# Minibinder design review: spinach uS9c

The target was small ribosomal subunit protein uS9c from Spinacia oleracea.

Target sequence: TSATAPVEVAETADLEKFVKSRLPGGFAAQTVIGTGRRKCAIARVVLQEGTGKFIINYRDAKEYLQGNPLWLQYVKTPLATLGYETNYDVFVKAHGGGLSGQAQAISLGVARALLKVSASHRAPLKQEGLLTRDSRIVERKKPGLKKARKAPQFSKR

Starting binder: MERLIRLMRQLIEEFERVQRRMRDIVEEMRDLAEEEDPEDEDTRRFMAFLQSILEEHQRRMQIVMELMIIVFQAIMRQAQ

Structure prediction before any mutation:
Amino acid sequence: TSATAPVEVAETADLEKFVKSRLPGGFAAQTVIGTGRRKCAIARVVLQEGTGKFIINYRDAKEYLQGNPLWLQYVKTPLATLGYETNYDVFVKAHGGGLSGQAQAISLGVARALLKVSASHRAPLKQEGLLTRDSRIVERKKPGLKKARKAPQFSKR
Amino acid sequence: MERLIRLMRQLIEEFERVQRRMRDIVEEMRDLAEEEDPEDEDTRRFMAFLQSILEEHQRRMQIVMELMIIVFQAIMRQAQ
Repeated sequence: TSATAPVEVAETADLEKFVKSRLPGGFAAQTVIGTGRRKCAIARVVLQEGTGKFIINYRDAKEYLQGNPLWLQYVKTPLATLGYETNYDVFVKAHGGGLSGQAQAISLGVARALLKVSASHRAPLKQEGLLTRDSRIVERKKPGLKKARKAPQFSKR
Repeated sequence: MERLIRLMRQLIEEFERVQRRMRDIVEEMRDLAEEEDPEDEDTRRFMAFLQSILEEHQRRMQIVMELMIIVFQAIMRQAQ
């Protein structure tokens, strides 16, 4: 049998190393998406590990936002808040509203995508007010009958 | 044995994460198809981009399932 404890411990450590080698980027590294909506603007945001590229509608963010430094800062704020500004590439498909509204929608979409990277990001993003519209979207996804919380609180006692 | 069970738990958590991310991508692809013109070039490019991301997650899901089988077999060997 292979019940010798030293051998099994070594095999377990080798297995852990093997598992990590088969998951590129580790357990948490994955491309994620988030959607932000602000007034009439919709922004579909894709985050993936990278070098800090920020592409909006197939143009560099600076070009798309007409060089406005306030809008550029605003769309990057969720990444800057977590210190990831150079760790992720961001790809955005945005439409509707004006550029100011789109910039707000993009910021929200980036924040939501960062929540899908790790739930630990919620507290810093919430403290900076970058998620203040999340409750609206959660409420809009419910059918408006509150049944997402089960059979209308009938069994709560 | 605790190390193997912890490793399996991590794999199960990863499986669930990938599953949720795939669901999000499928929902976004559906919303894109309903909200934008499928003949628009930029819309088609973004749909193809989302499809490639979905395929990336499908490949990761397959790897995670293979690893879960391997770890499960190791657990069964130590449980003898």

All structures and effects on binding here were computational predictions, not measurements.

## Variant 1

With Arg3Glu, Glu36Asn and Glu66Tyr introduced, the predicted verdict for binding was impairment, and the starting design remained the incumbent. Binder Arg3 had formed a salt bridge with target Glu16, whereas Glu3 put like charges together. Asn36 gave up salt bridges to target Arg44 and Lys93, and Tyr66 traded the bridge to target Arg22 for packing against Phe18. Lost charge pairing was the likely cause, though no swap was isolated.

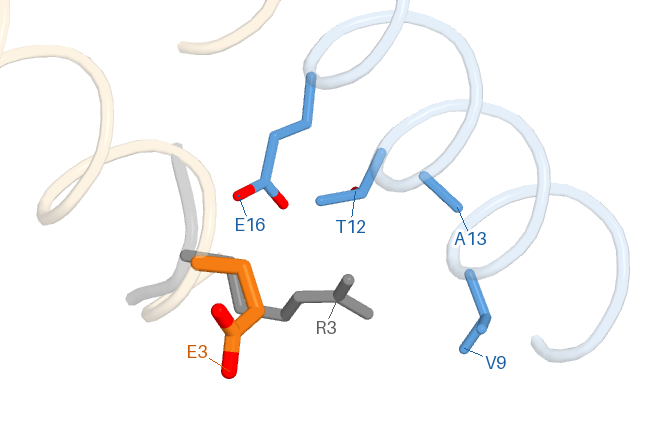
Arg3Glu beside target Thr12 and Glu16, with the old side chain gray, the new one orange and target residues blue. These views use one predicted model apiece and draw its polar contacts as dashes; the discussion ignores those that don't recur across predictions.

## Variant 2

Glu14Asp, Ile53Val and Glu56Gln made the binder a looser predicted partner than the incumbent. Asp14 and Gln56 gained hydrogen bonds to target Gln30 and Thr31, respectively, but the shorter Val53 no longer reached target Val46. Elsewhere, binder Glu28 and Leu32 lost packing against target Arg44, and binder Glu35 lost its bridge to target Arg37. These losses may have outweighed the polar gains.

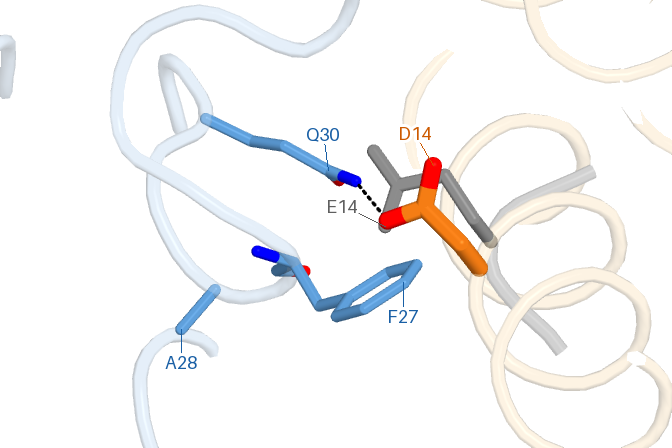
Glu14Asp with target Phe27, Ala28 and Gln30.

## Variant 3

Arg21Gln, Glu36Asp and Ile63Thr were predicted to disfavor complex formation slightly. Asp36 and Thr63 kept their predecessors' contacts. Gln21 bonded to the backbone of target Ala29 but surrendered arginine's packing against target Gln30 and Val32 and its bond to the Lys116 backbone. That change, or the first helix's reduced packing against target Phe27, plausibly explained the dip.

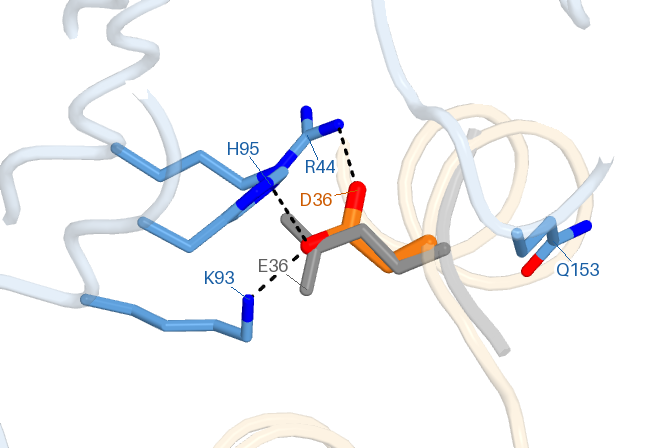
Glu36Asp near target Arg44, Lys93 and His95, with the old binder laid onto the new pose.

## Variant 4

For Glu14Asp, Leu32Val and Glu36Asp, the computed verdict was improvement, and this variant became the incumbent. Each shorter side chain kept its target partners: Phe27 for Asp14, Arg44 for Val32, and Arg44, Lys93 and His95 for Asp36. Unlike the earlier asparagine, Asp36 preserved the charge suited to that basic patch. With no contact gained, however, the improvement went unexplained.

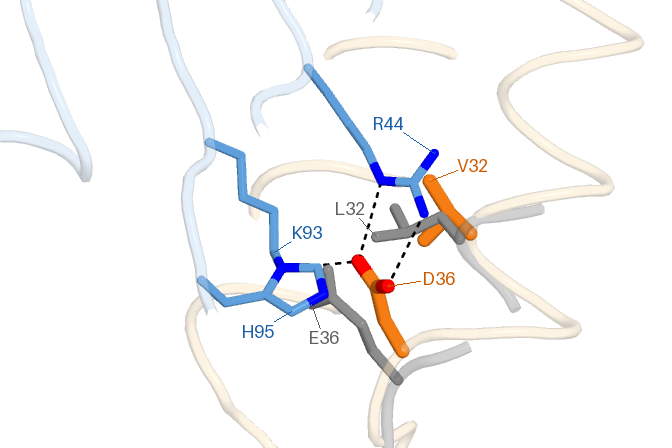
Glu36Asp and Leu32Val with target Arg44, Lys93 and His95.

## Variant 5

With Val18Thr, Ile25Val and Leu67Asn engineered in, the target was predicted to find the binder a slightly tighter partner, and all three swaps were carried forward. Thr18 added a hydrogen bond to target Gln30, while Val25 still rested against target Ile33. Leu67 had packed against target Phe18, Val19, Arg22 and Leu23; Asn67 kept the Val19 packing and hydrogen-bonded to that residue's backbone and to Arg22. The new bonds may have offset the reduced hydrophobic contact.

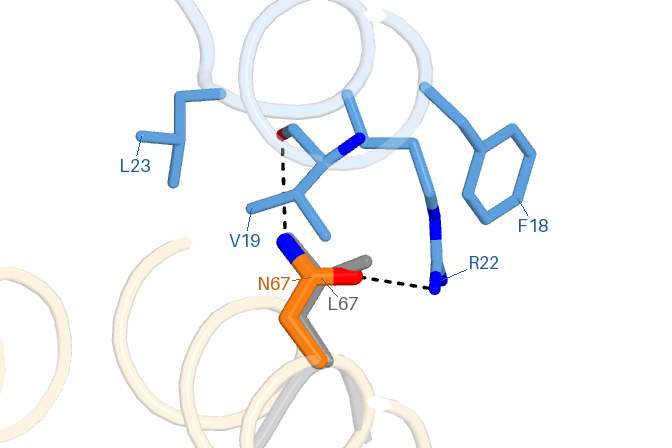
Leu67Asn among target Phe18, Val19, Arg22 and Leu23.

## Variant 6

Ile53Val, Glu56Gln, Ile70Leu and Ala79Met were predicted to disfavor complex formation strongly. The binder could not be placed reliably, leaving no new contacts to interpret. In the incumbent, Ile53 had packed against target Thr31 and Val46, and Glu56 had bonded to that threonine. The same swaps at 53 and 56 had appeared in variant 2, which cast suspicion on the pair.

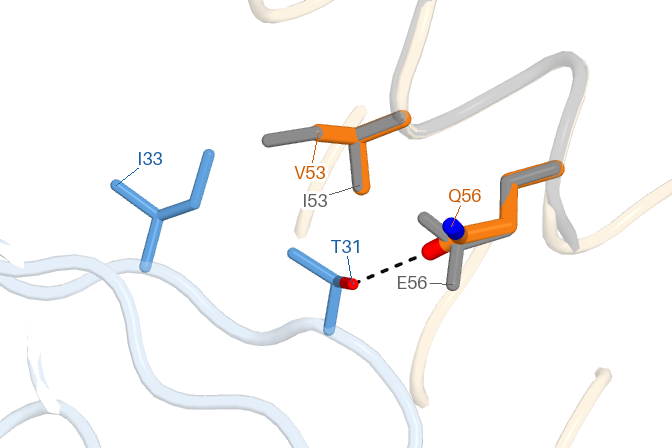
Ile53Val and Glu56Gln near target Thr31 and Ile33, with the old binder overlaid on the new pose.

## Variant 7

Asp31Arg, Phe49Leu and Ser52Arg drew a predicted verdict of impaired binding. Arg31 brought positive charge close to target Arg37, and Leu49 kept target Val46 but lost the aromatic ring's contact with target Phe91. Arg52 found no lasting partner. Either repulsion or reduced packing could have been responsible.

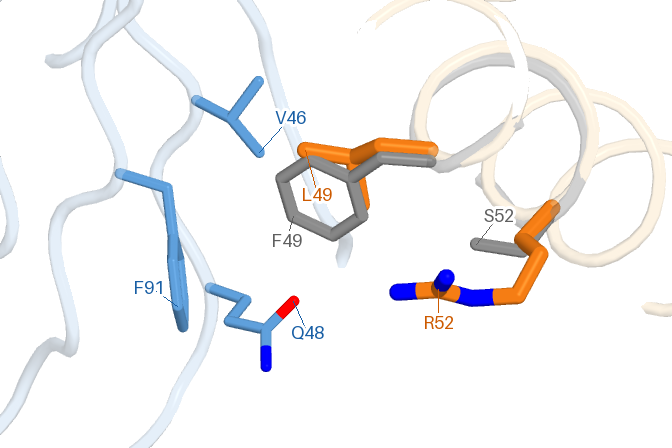
Phe49Leu and Ser52Arg with target Val46, Gln48 and Phe91.

## Variant 8

Asp14Glu, Thr18Val, Val26Arg and Asn67Leu left the binder an essentially unchanged partner in the prediction, so the incumbent stayed. Val18 lost the bond to target Gln30, but Glu14 bonded there instead and packed against target Phe27. Leu67 recovered its broader packing at the expense of hydrogen bonds, and Arg26 stayed off the interface. These exchanges appeared to balance.

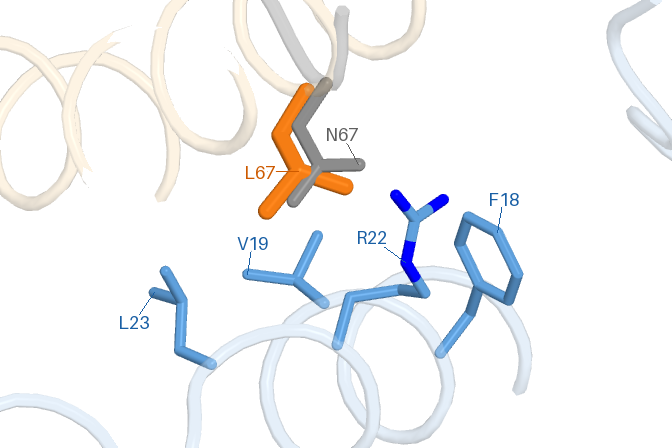
Asn67Leu among target Phe18, Val19, Arg22 and Leu23.

## Variant 9

Phe49Leu, Glu56Arg and Ile63Thr disfavored complex formation as modelled. Leu49 lost target Phe91 and only grazed Val46, whereas Arg56 kept the bond to target Thr31 and Thr63 lay against target Arg22 and Leu23. Binder Arg3 also lost its bridge to target Glu16. Among the swaps, the smaller side chain at 49 looked the likeliest liability.

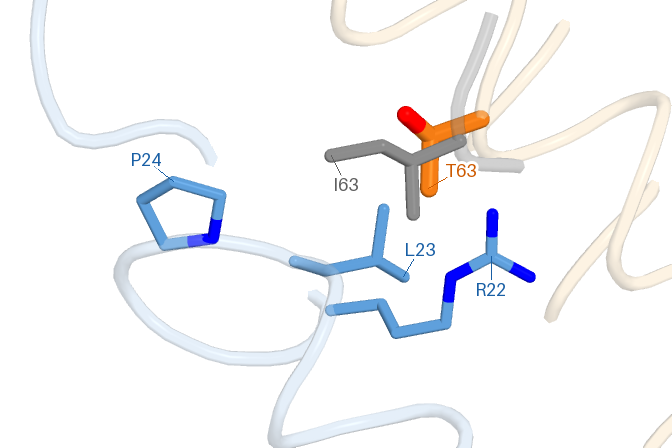
Ile63Thr beside target Arg22, Leu23 and Pro24.

## Variant 10

When Phe49Leu, Gln51Arg and Ala79Met were introduced, the computed verdict was impairment. Leu49 retained both target Val46 and Phe91 this time, and neither Arg51 nor Met79 engaged the target steadily, so local contacts did not explain the result. Farther away, binder Arg3 lost its bridge to target Glu16, and binder Thr18 its bond to target Gln30.

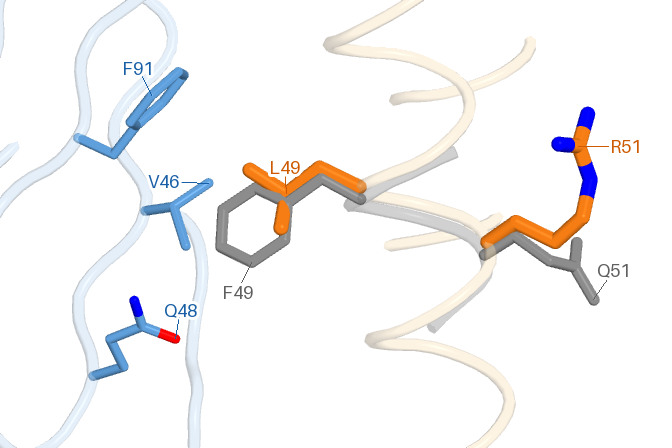
Phe49Leu and Gln51Arg with target Val46, Gln48 and Phe91.

## Variant 11

Met1Lys, Glu66Trp and Gln78Ser yielded a looser predicted partner. Lys1 and Ser78 made little or no contact. Trp66 packed against target Phe18 and Arg22 but could not replace glutamate's salt bridge to the latter. As in variant 1, an aromatic ring seemed a poor substitute for that charge, although both variants also lost the bridge from binder position 3.

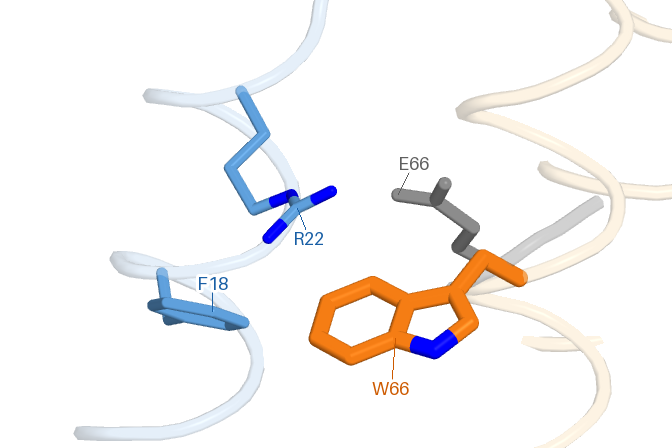
Glu66Trp beside target Phe18 and Arg22.

## Variant 12

Asp24Met, Asp42Trp, Thr43Glu and Arg45Tyr were computed to disfavor complex formation heavily, and no dependable binding arrangement emerged. Binder Asp24 had formed a salt bridge with target Lys116, while binder Asp42 and Arg45 had packed against target Tyr58. Removing that bridge or crowding the tyrosine with rings might have been to blame.

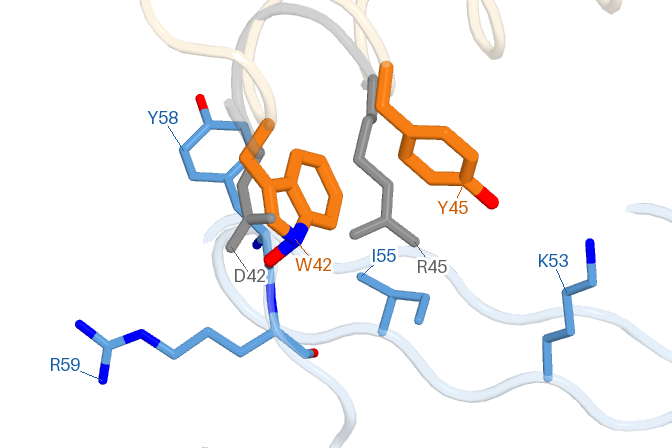
Asp42Trp and Arg45Tyr near target Tyr58 and Arg59, with the old binder laid onto the new pose.

## Variant 13

For Asp42Asn, Gln51Arg, Gln62Glu and Ile70Leu, the predicted verdict was slight improvement, making this the incumbent. Leu70 settled against target Phe18, which isoleucine had only brushed. Asn42 kept its packing against target Tyr58, and Arg51 and Glu62 had no stable partners. The added hydrophobic contact was a plausible contributor, though it was never tested alone.

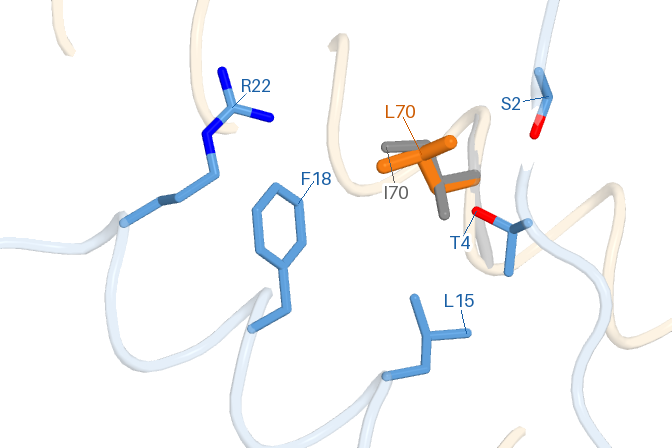
Ile70Leu near target Leu15, Phe18 and Arg22, with the old binder overlaid on the new pose.

## Variant 14

With Arg21Trp, Glu35Tyr, Ile63Gln and Asn67Phe built in, the target was predicted to find the binder a far looser partner. The modelled complex was too uncertain to interpret. Previously, binder Arg21 had bonded to the target Lys116 backbone, Glu35 had bridged target Arg37 and Arg44, and Asn67 had bonded to target Val19 and Arg22. Bulky aromatics probably could not reproduce those polar interactions.

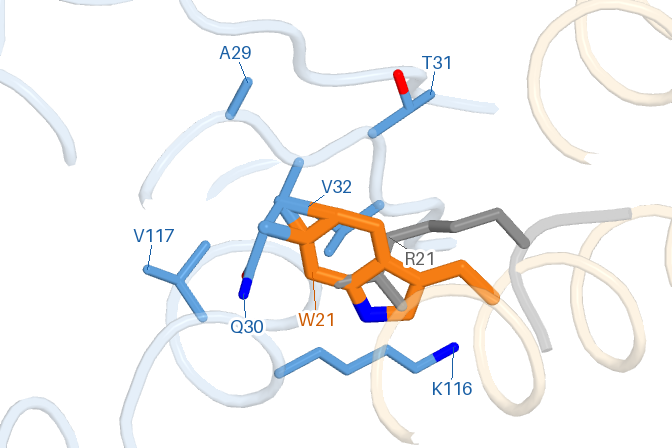
Arg21Trp with target Gln30, Val32 and Lys116.

## Final design and target preferences

Variant 13 was the overall best, combining its swaps with those of variants 4 and 5. Its predicted binding was far better than the starting design's, with moderate confidence in the interface.

Final binder: MERLIRLMRQLIEDFERTQRRMRDVVEEMRDVAEEDDPEDENTRRFMAFLRSILEEHQRRMEIVMENMILVFQAIMRQAQ

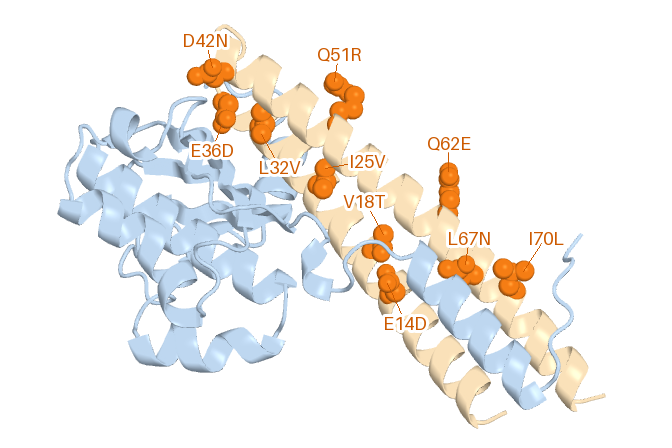
The final complex, with the target pale blue, the binder pale orange and side chains that differ from the start as orange spheres.

The predictions favored acidic binder residues facing the target's basic ones: Glu28, Glu35 and Asp36 at the patch formed by target Arg37, Arg44 and Lys93, Asp24 at target Lys116, and Glu66 at target Arg22. Arginine suited binder position 3, opposite target Glu16, and position 21, beside the target Lys116 backbone.

For packing, they favored retaining binder Phe49 and Ile53 around target Val46, alongside binder Phe46, which was never varied. Binder Leu70 suited target Phe18. Shorter side chains were accommodated at binder positions 14, 25, 32 and 36, and position 67 accepted asparagine or leucine.

Because swaps always came in groups, the cautions remained inferences. The predictions argued against placing like charges together, shrinking binder positions 49 or 53, and replacing salt-bridging or hydrogen-bonding residues with bulky aromatics.